An antibody Fv against holo-[acyl-carrier-protein] synthase

Target sequence: MIGVDIIKISRVYNLQDDFPERILSSDEYKRYLSFEDEENKARFLATRWASKEAYVKASGNKTIDFRKISVMSDESGRPHLYVNGKECGEVSLSHDGYAIAVVLIKE

Starting Fv: VH: EVQLQESGPSLVKPSQTLSLTCSVTGDSMDEGSASWIRKFPGNKLEYMGYINLPGNKYYHPSLKSRISITRDTSKNQHYLQLSSVTTEDTATYYCANSNLEYWGEGTLVTVSA VL: DIVLTQSPATLSVTPGDSVSLSCRASQSVKLLLHWYQQKSHESPRLLIKYANKLASGIPSRFSGSGSGTDFTLSINSVETEDFGMYFCQQDLKNPYTFGGGTKLEIK

Structure prediction before any mutation:
């Protein structure tokens, strides 16, 4: 099953102040707070948001708490998707004013 | 509700390798990640290093030549090895999850001849 | 390395007193400053995360404030179970570091 989602990066500036805490895993939230500039923070948040929406579409799990999903990069910079600490499927991210995420989950 | 438990020897001789195991149980999104921390006599805490979910590792620079952090995700276990120990490595060793919210009970390791 | 300097080293108080513990960072840690309590023969217990957020299960008499380089842990009306060691910890930059601790003891 394939899920895709696209989010305009500028949308994250209009969200409630607690939105990053409500959707980011603890590892992601720490990374989010570590960025020096607002553009990198916005891009990071938008790509993780799109990844979690894409996961919902691919998995059909509409009730999952997004904080249980982590999208973390390995040393080569390649993203990996984890659900409850367990690697799940495949994820790919891209951005250019928009954040796009594709999630593939095998049966 | 994550539980962590350190295990390994309580006494190690100088120049040997200290080997510890951290066993993780319970429901946690951090099961593949771990941090190692030690507390010296005198209440000084040192963050030794970590392994995160993708397997990226970080080691404290003062330990980098002697430390190894590894894992076996099929067993929910993390491992600490510290080679060439001296009496200055005597400490209580803790494993913890990546954000240091859940800690093991700690294990005292004494390095003595 | 980012040095965290805690003061005072020892704080002697009577139960019911309100106290403040200081942690100063040698360079900005933004909000990535956390507070731990450690009682005798126990593991550290997370009290405050990200400078001012109360950890799960921690009594509301604990609070944190500050950002950047100057941080404060406050305890309103100290209870007998609050005596022990308190550490601050930063995880913005590697190596992650702990403060030297403040001992809270009965007067």
């Amino acid at each position: 099953m394939i899920g895709v989602d696209i989010i305009k990066i500028s949308r994250v500036y209009n969200l409630q102040d607690d939105f990053p805490e409500r959707i980011l895993s603890s590892d992601e939230y720490k990374r989010y707070l570590s960025f020096e500039d607002e553009e990198n923070k916005a891009r990071f948040l938008a790509t993780r948001w799109a990844s979690k929406e894409a996961y919902v579409k691919a998995s059909g799990n509409k009730t999952i708490d997004f904080r249980k999903i982590s999208v973390m990069s390995d040393e080569s910079g390649r993203p990996h998707l984890y659900v409850n600490g367990k690697e799940c499927g495949e994820v790919s991210l891209s951005h250019d004013g928009y954040a796009i995420a594709v999630v593939l989950i095998k049966e | 509700e994550v539980q962590l438990q350190e295990s390994g020897p309580s006494l190690v001789k100088p120049s040997q390798t200290l080997s510890l195991t951290c066993s993780v149980t319970g429901d946690s999104m951090d099961e593949g990640s771990a941090s190692w921390i030690r507390k010296f006599p005198g209440n000084k805490l040192e963050y030794m290093g970590y392994i995160n979910l993708p397997g990226n590792k970080y080691y404290h620079p003062s330990l980098k030549s002697r430390i190894s952090i590894t894992r076996d995700t099929s067993k929910n276990q993390h491992y600490l090895q510290l080679s060439s120990v001296t009496t200055e490595d005597t400490a209580t060793y803790y494993c913890a999850n990546s954000n240091l919210e859940y800690w093991g009970e700690g294990t005292l390791v004494t390095v003595s001849a | 390395d980012i040095v965290l300097t805690q003061s005072p080293a020892t704080l002697s108080v009577t139960p019911g007193d309100s106290v403040s513990l200081s942690c100063r960072a040698s360079q900005s840690v933004k909000l990535l400053l956390h507070w731990y309590q450690q009682k005798s023969h126990e593991s550290p217990r997370l009290l405050i995360k990200y400078a001012n957020k109360l950890a799960s299960g921690i009594p509301s008499r604990f609070s944190g404030s500050g950002s950047g380089t100057d941080f404060t842990l406050s305890i309103n009306s100290v209870e007998t179970e609050d005596f022990g060691m308190y550490f601050c910890q930063q995880d913005l930059k590697n190596p992650y570091t702990f403060g030297g601790g403040t001992k809270l003891e009965i007067k």

The site on the synthase spanned a helical stretch and adjoining loop, E21 to E36, and a region of strands and loops around M72 to E75 and Y82. Binder residues are marked HC (heavy chain) or LC (light chain) and numbered sequentially along each chain; unmarked residues are the target's. All structures and outcomes were computed rather than measured. Each design was made from the best so far, called the parent.

With HC M29→E, HC S98→R and LC Y50→W, the binder was predicted to grip more loosely than the parent. HC S98 had hydrogen-bonded to D27, whereas arginine lost that bond and put a positive charge near K30, a plausible penalty. The LC tryptophan kept the tyrosine's contacts with Y29 and L33 and also reached S26.

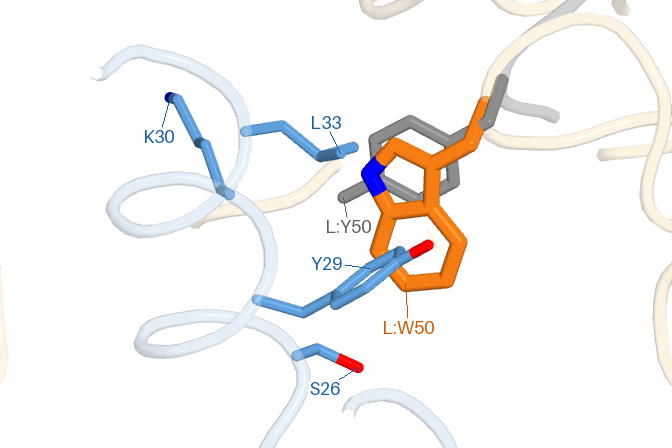
LC Y50→W, with the old side chain gray, the new one orange, and target S26, Y29, K30 and L33 blue. In every panel, a dashed line is a polar contact in that particular model; only those that persist from model to model count as bonds in the text.

Following HC M29→D, HC S98→D and LC K30→R, the target was expected to be bound about as well as by the parent, which was retained. HC D98 replaced the hydrogen bond to D27 with a like-charge approach. LC R30 kept the salt bridge to E36 and extended its backbone bonding to L33, perhaps compensating.

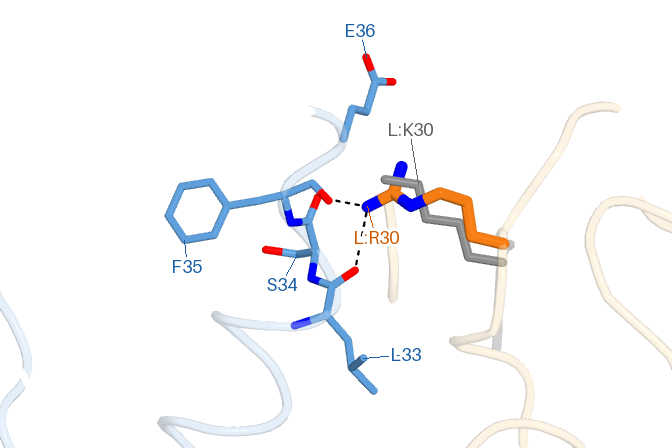
LC K30→R beside target L33, S34, F35 and E36.

The next design combined HC L53→M, HC P54→F and LC D91→W. Its predicted affinity was greatly lowered. In the parent, HC L53 lay against Y82 and G85, HC P54 fitted against M72 to D74 and Y82, and LC D91 paired with K30. The new complex could not be placed reliably, so its contacts offered no explanation.

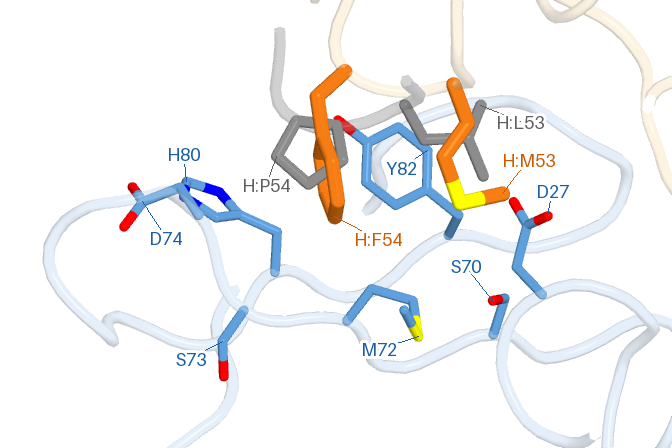
HC P54→F and HC L53→M near target M72, D74 and Y82.

Together, HC L53→I, LC L32→I and LC Y96→N were predicted to weaken binding sharply. Both isoleucines kept the leucines' partners, but the short LC asparagine lost the tyrosine's hydrogen bond to K30. HC P54 also slipped off M72 and S73, so either region may have suffered.

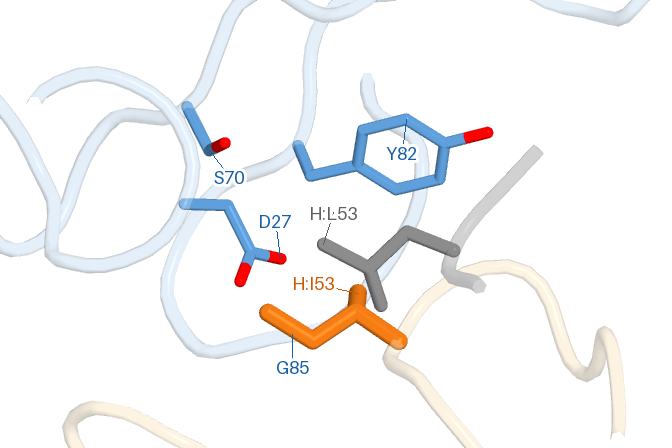
HC L53→I near target Y82 and G85.

Once HC S28→D, HC D30→N and LC K30→R were made, the modelled grip was tighter, and this design became the parent. Neutral HC N30 removed an acid from beside D27, and HC L53 gained a backbone hydrogen bond with Y82. LC R30 and LC D91 lost their salt bridges but still touched E36 and K30 respectively, the latter pair adding a backbone bond. Reduced repulsion may have helped, though no edit was isolated.

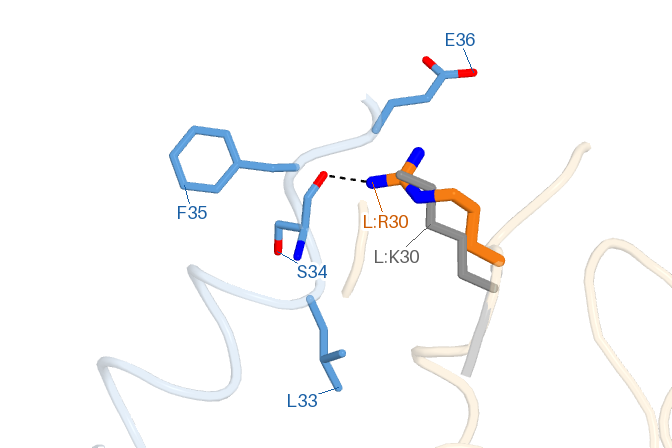
LC K30→R with target L33 through E36.

Following HC M29→Y, HC P54→I and LC Y96→M, predicted binding was far worse. HC I54 lost proline's contacts with M72 and S73, and nearby HC N56 lost its bonds to the S73 and E75 backbone. LC M96, lacking a hydroxyl, only brushed K30. Both losses probably mattered.

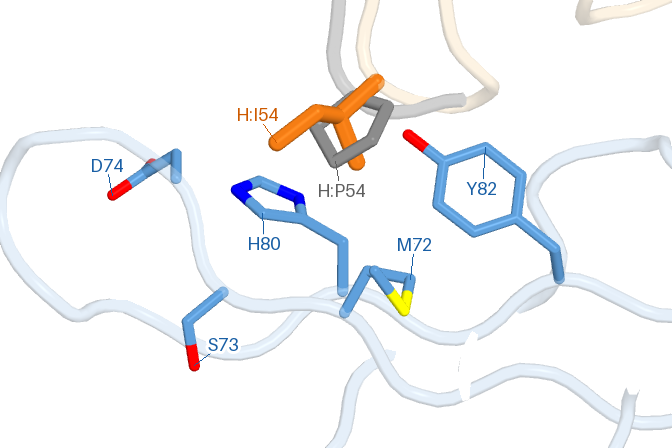
HC P54→I near target M72, S73, D74 and Y82.

Another design carried HC N30→D, HC L53→F and LC D91→L. Its computed affinity fell below the parent's. HC D30 again set an acid near D27, while the larger HC F53 reached D27 and apparently edged HC P54 off Y82. LC L91 preserved the packing and backbone bond with K30, making the HC edits the likelier causes.

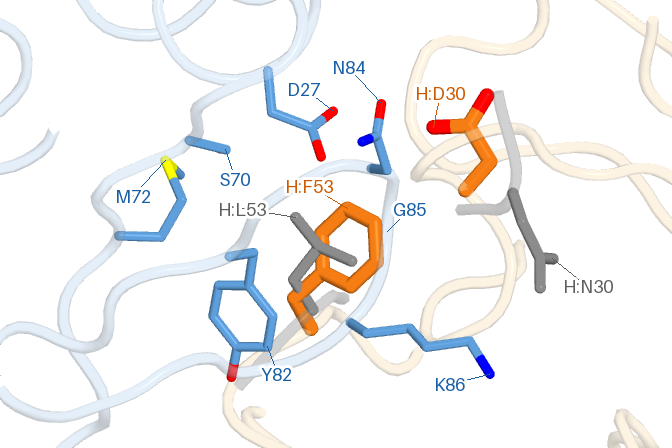
HC L53→F and HC N30→D near target D27, Y82 and N84.

HC D28→L, HC N30→Q and LC R30→N were predicted to leave binding about unchanged, and were not kept. Both HC positions remained at the rim near N84. LC N30 gave up arginine's bond to the S34 backbone, while LC D91 regained its salt bridge. The arginine thus seemed dispensable in this combination.

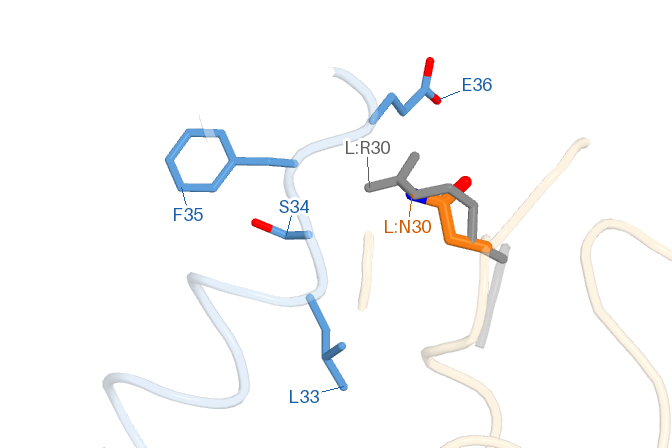
LC R30→N beside target S34 and E36.

With HC D28→S, HC L53→F and LC D91→E, the binder was expected to hold far more loosely. HC F53 again reached D27 as HC P54 left Y82. LC E91 formed a salt bridge with K30, but the backbone bond there disappeared, as did the bond from LC Y96. The longer acid may have disturbed the lysine's seating.

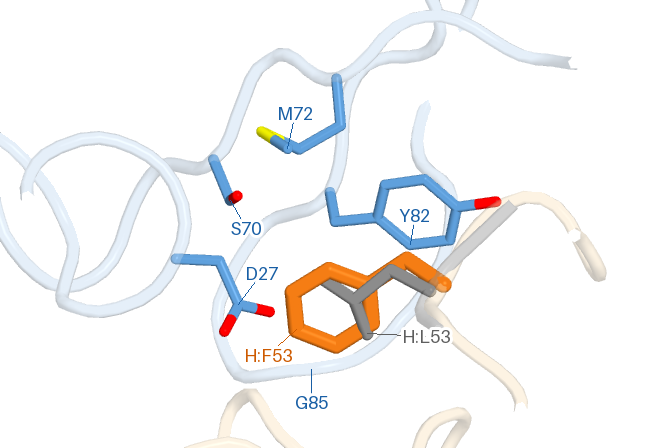
HC L53→F near target D27, M72 and Y82.

After HC S98→K, LC R30→K and LC D91→N, the target was predicted to be bound less well. HC K98, like arginine earlier, exchanged the D27 hydrogen bond for a positive charge near K30. This seemed the likeliest cost, since LC N91 kept the aspartate's contacts and LC K30 restored the E36 salt bridge.

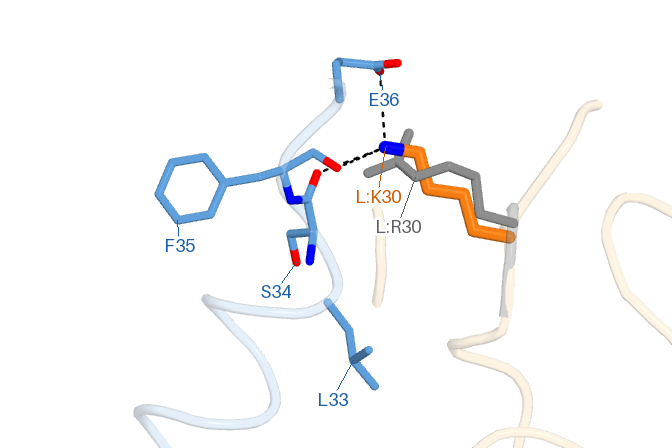
LC R30→K beside target S34, F35 and E36.

A further design combined HC D28→E, HC N30→H and HC E31→Y. Its predicted affinity was raised, and it became the parent. HC E28 only grazed N84 to K86, and neither new ring held a lasting contact, so direct interactions did not explain the gain. HC N52 and HC L53 now rested against M72, suggesting an indirect shift of the neighbouring loop.

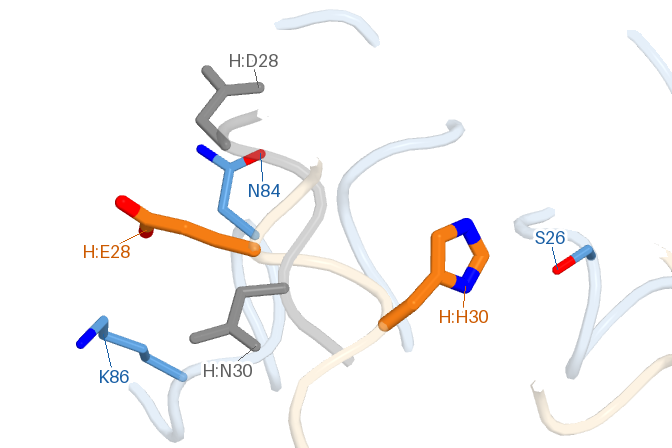
HC D28→E and HC N30→H near target S26, N84 and K86, with the old binder laid onto the new pose.

HC E28→D, HC M29→R and LC L92→I were computed to weaken binding greatly. HC M29 had settled against K68 and N84, whereas arginine, perhaps ill suited to a lysine neighbour, merely skimmed N84 and G85. Beta-branched LC I92 lost leucine's contact with S34, and HC N52 and HC L53 left M72.

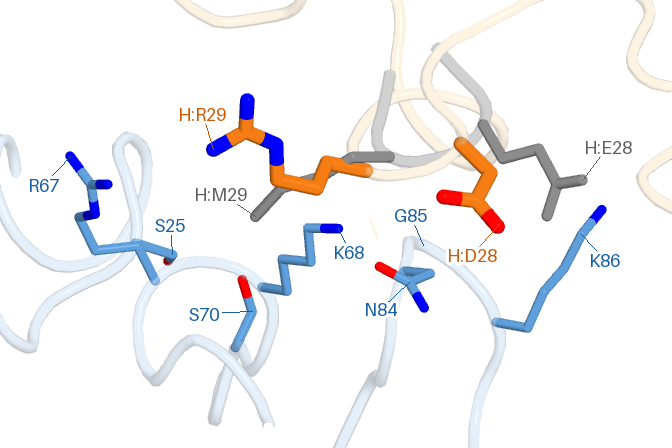
HC M29→R and HC E28→D near target K68, N84 and G85.

Once HC E28→S, HC L53→F and LC D91→L were made, the predicted grip roughly matched that of the parent, which stayed. HC S28 bonded to the N84 backbone, HC F53 traded M72 for G85 and a backbone bond with Y82, and LC L91 still held K30. The latter two edits had earlier accompanied HC N30→D, casting suspicion on that acid, although the parents differed.

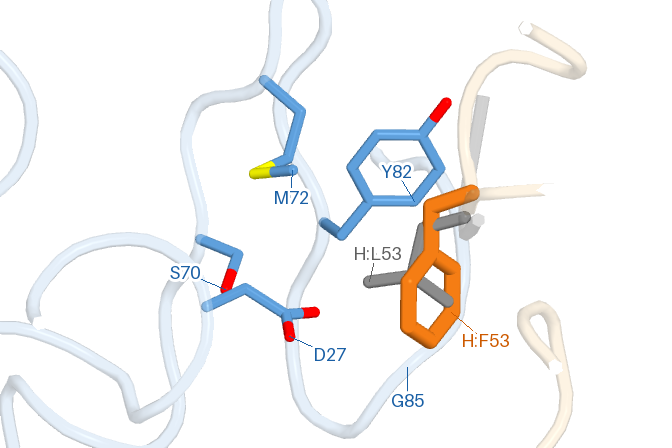
HC L53→F near target M72, Y82 and G85.

Following HC M29→S, HC P54→W and HC N56→H, modelled binding was much poorer. HC S29 no longer reached K68, and bulky HC W54 lost S73. HC H56 bonded to E75 but lacked asparagine's bonds to the target backbone, suggesting a spoiled fit along the strand.

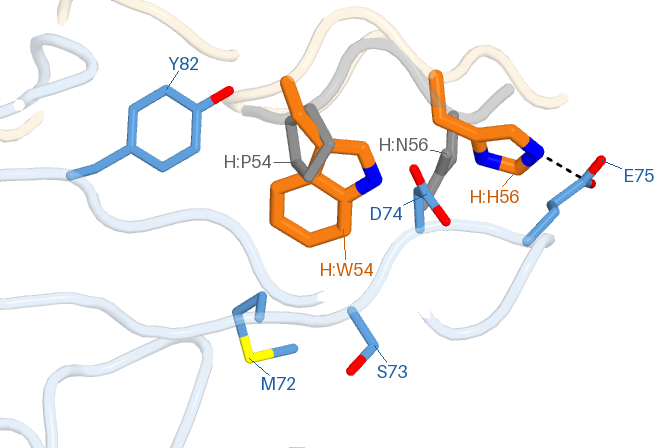
HC P54→W and HC N56→H beside target M72 through E75 and Y82.

Next came HC E28→Q, HC P54→Q and LC D91→A. Predicted affinity dropped far below the parent's. The edits removed the rigid ring beside M72 to D74 and shortened a side chain flanking K30, but the modelled complex was too uncertain to show what replaced those contacts.

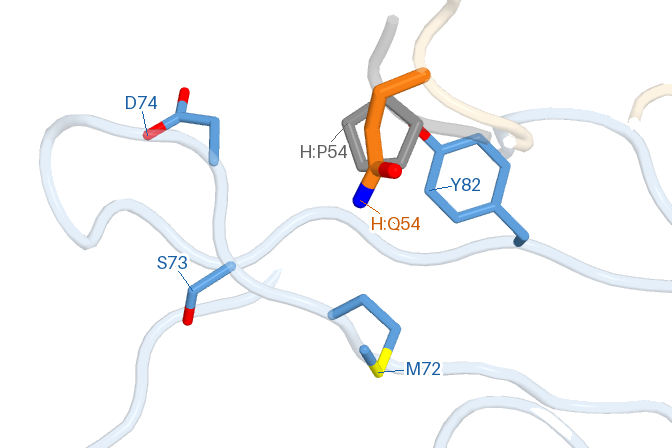
HC P54→Q near target M72, S73, D74 and Y82.

HC P54→L, HC S98→D and LC L32→V were predicted to weaken binding severely. HC L54 met H80 instead of S73 and D74, and HC N56 again lost its backbone bonds. HC D98 bonded to S26 but sat near acidic D27, while the smaller LC V32 kept L33 and lost K30 and S34. Since HC D98 had been tolerated before, the other edits seemed more suspect.

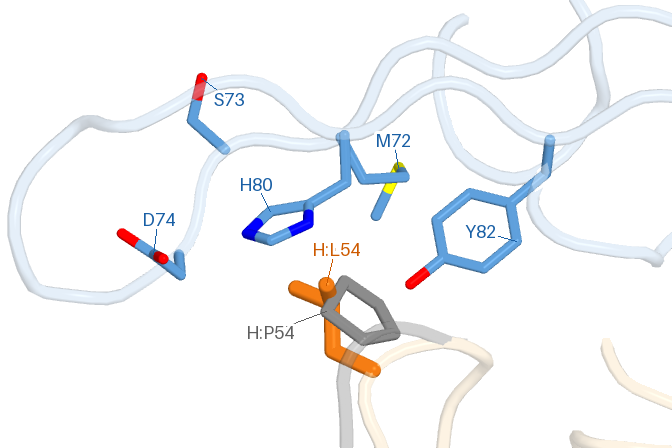
HC P54→L near target M72, H80 and Y82.

The best design therefore carried HC S28→E, HC D30→H, HC E31→Y and LC K30→R relative to the start, and was predicted to bind far better than the starting Fv.

Final Fv: VH: EVQLQESGPSLVKPSQTLSLTCSVTGDEMHYGSASWIRKFPGNKLEYMGYINLPGNKYYHPSLKSRISITRDTSKNQHYLQLSSVTTEDTATYYCANSNLEYWGEGTLVTVSA VL: DIVLTQSPATLSVTPGDSVSLSCRASQSVRLLLHWYQQKSHESPRLLIKYANKLASGIPSRFSGSGSGTDFTLSINSVETEDFGMYFCQQDLKNPYTFGGGTKLEIK

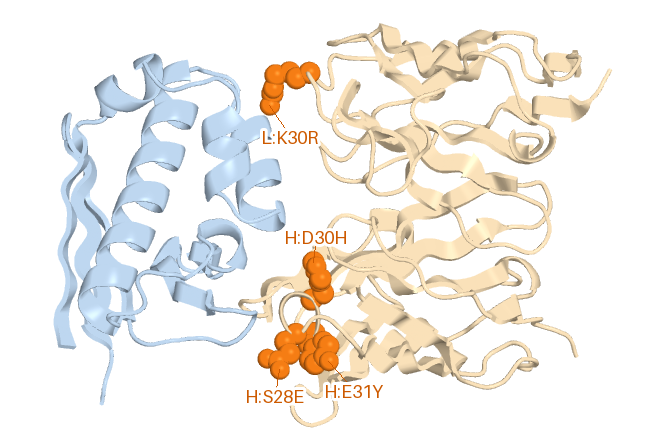
The whole final complex, with the target pale blue, the binder pale orange and side chains that differ from the start as orange spheres.

On the strand side, the predictions favored proline at HC 54 against M72 to D74 and Y82, asparagine at HC 56 for backbone bonding, and leucine at HC 53, where phenylalanine was tolerated in one setting. Every design replacing the proline fared far worse, though each carried other edits. On the helical side, they favored tyrosine at LC 96 bonding to K30, leucines at LC 32 and LC 92, and a small hydrogen-bond donor, serine, at HC 98 facing D27. LC Y50 against Y29 and L33, and LC K53 paired with E21, completed this surface. At LC 91, fit against K30 seemed to matter more than charge.

Both predicted gains involved the rim at HC 28 to 31, kept HC M29 and left no acid at HC 30. The predictions disfavored designs that put a positive charge at HC 98, broke the bond from LC Y96 to K30, or pulled HC N56 from the target backbone.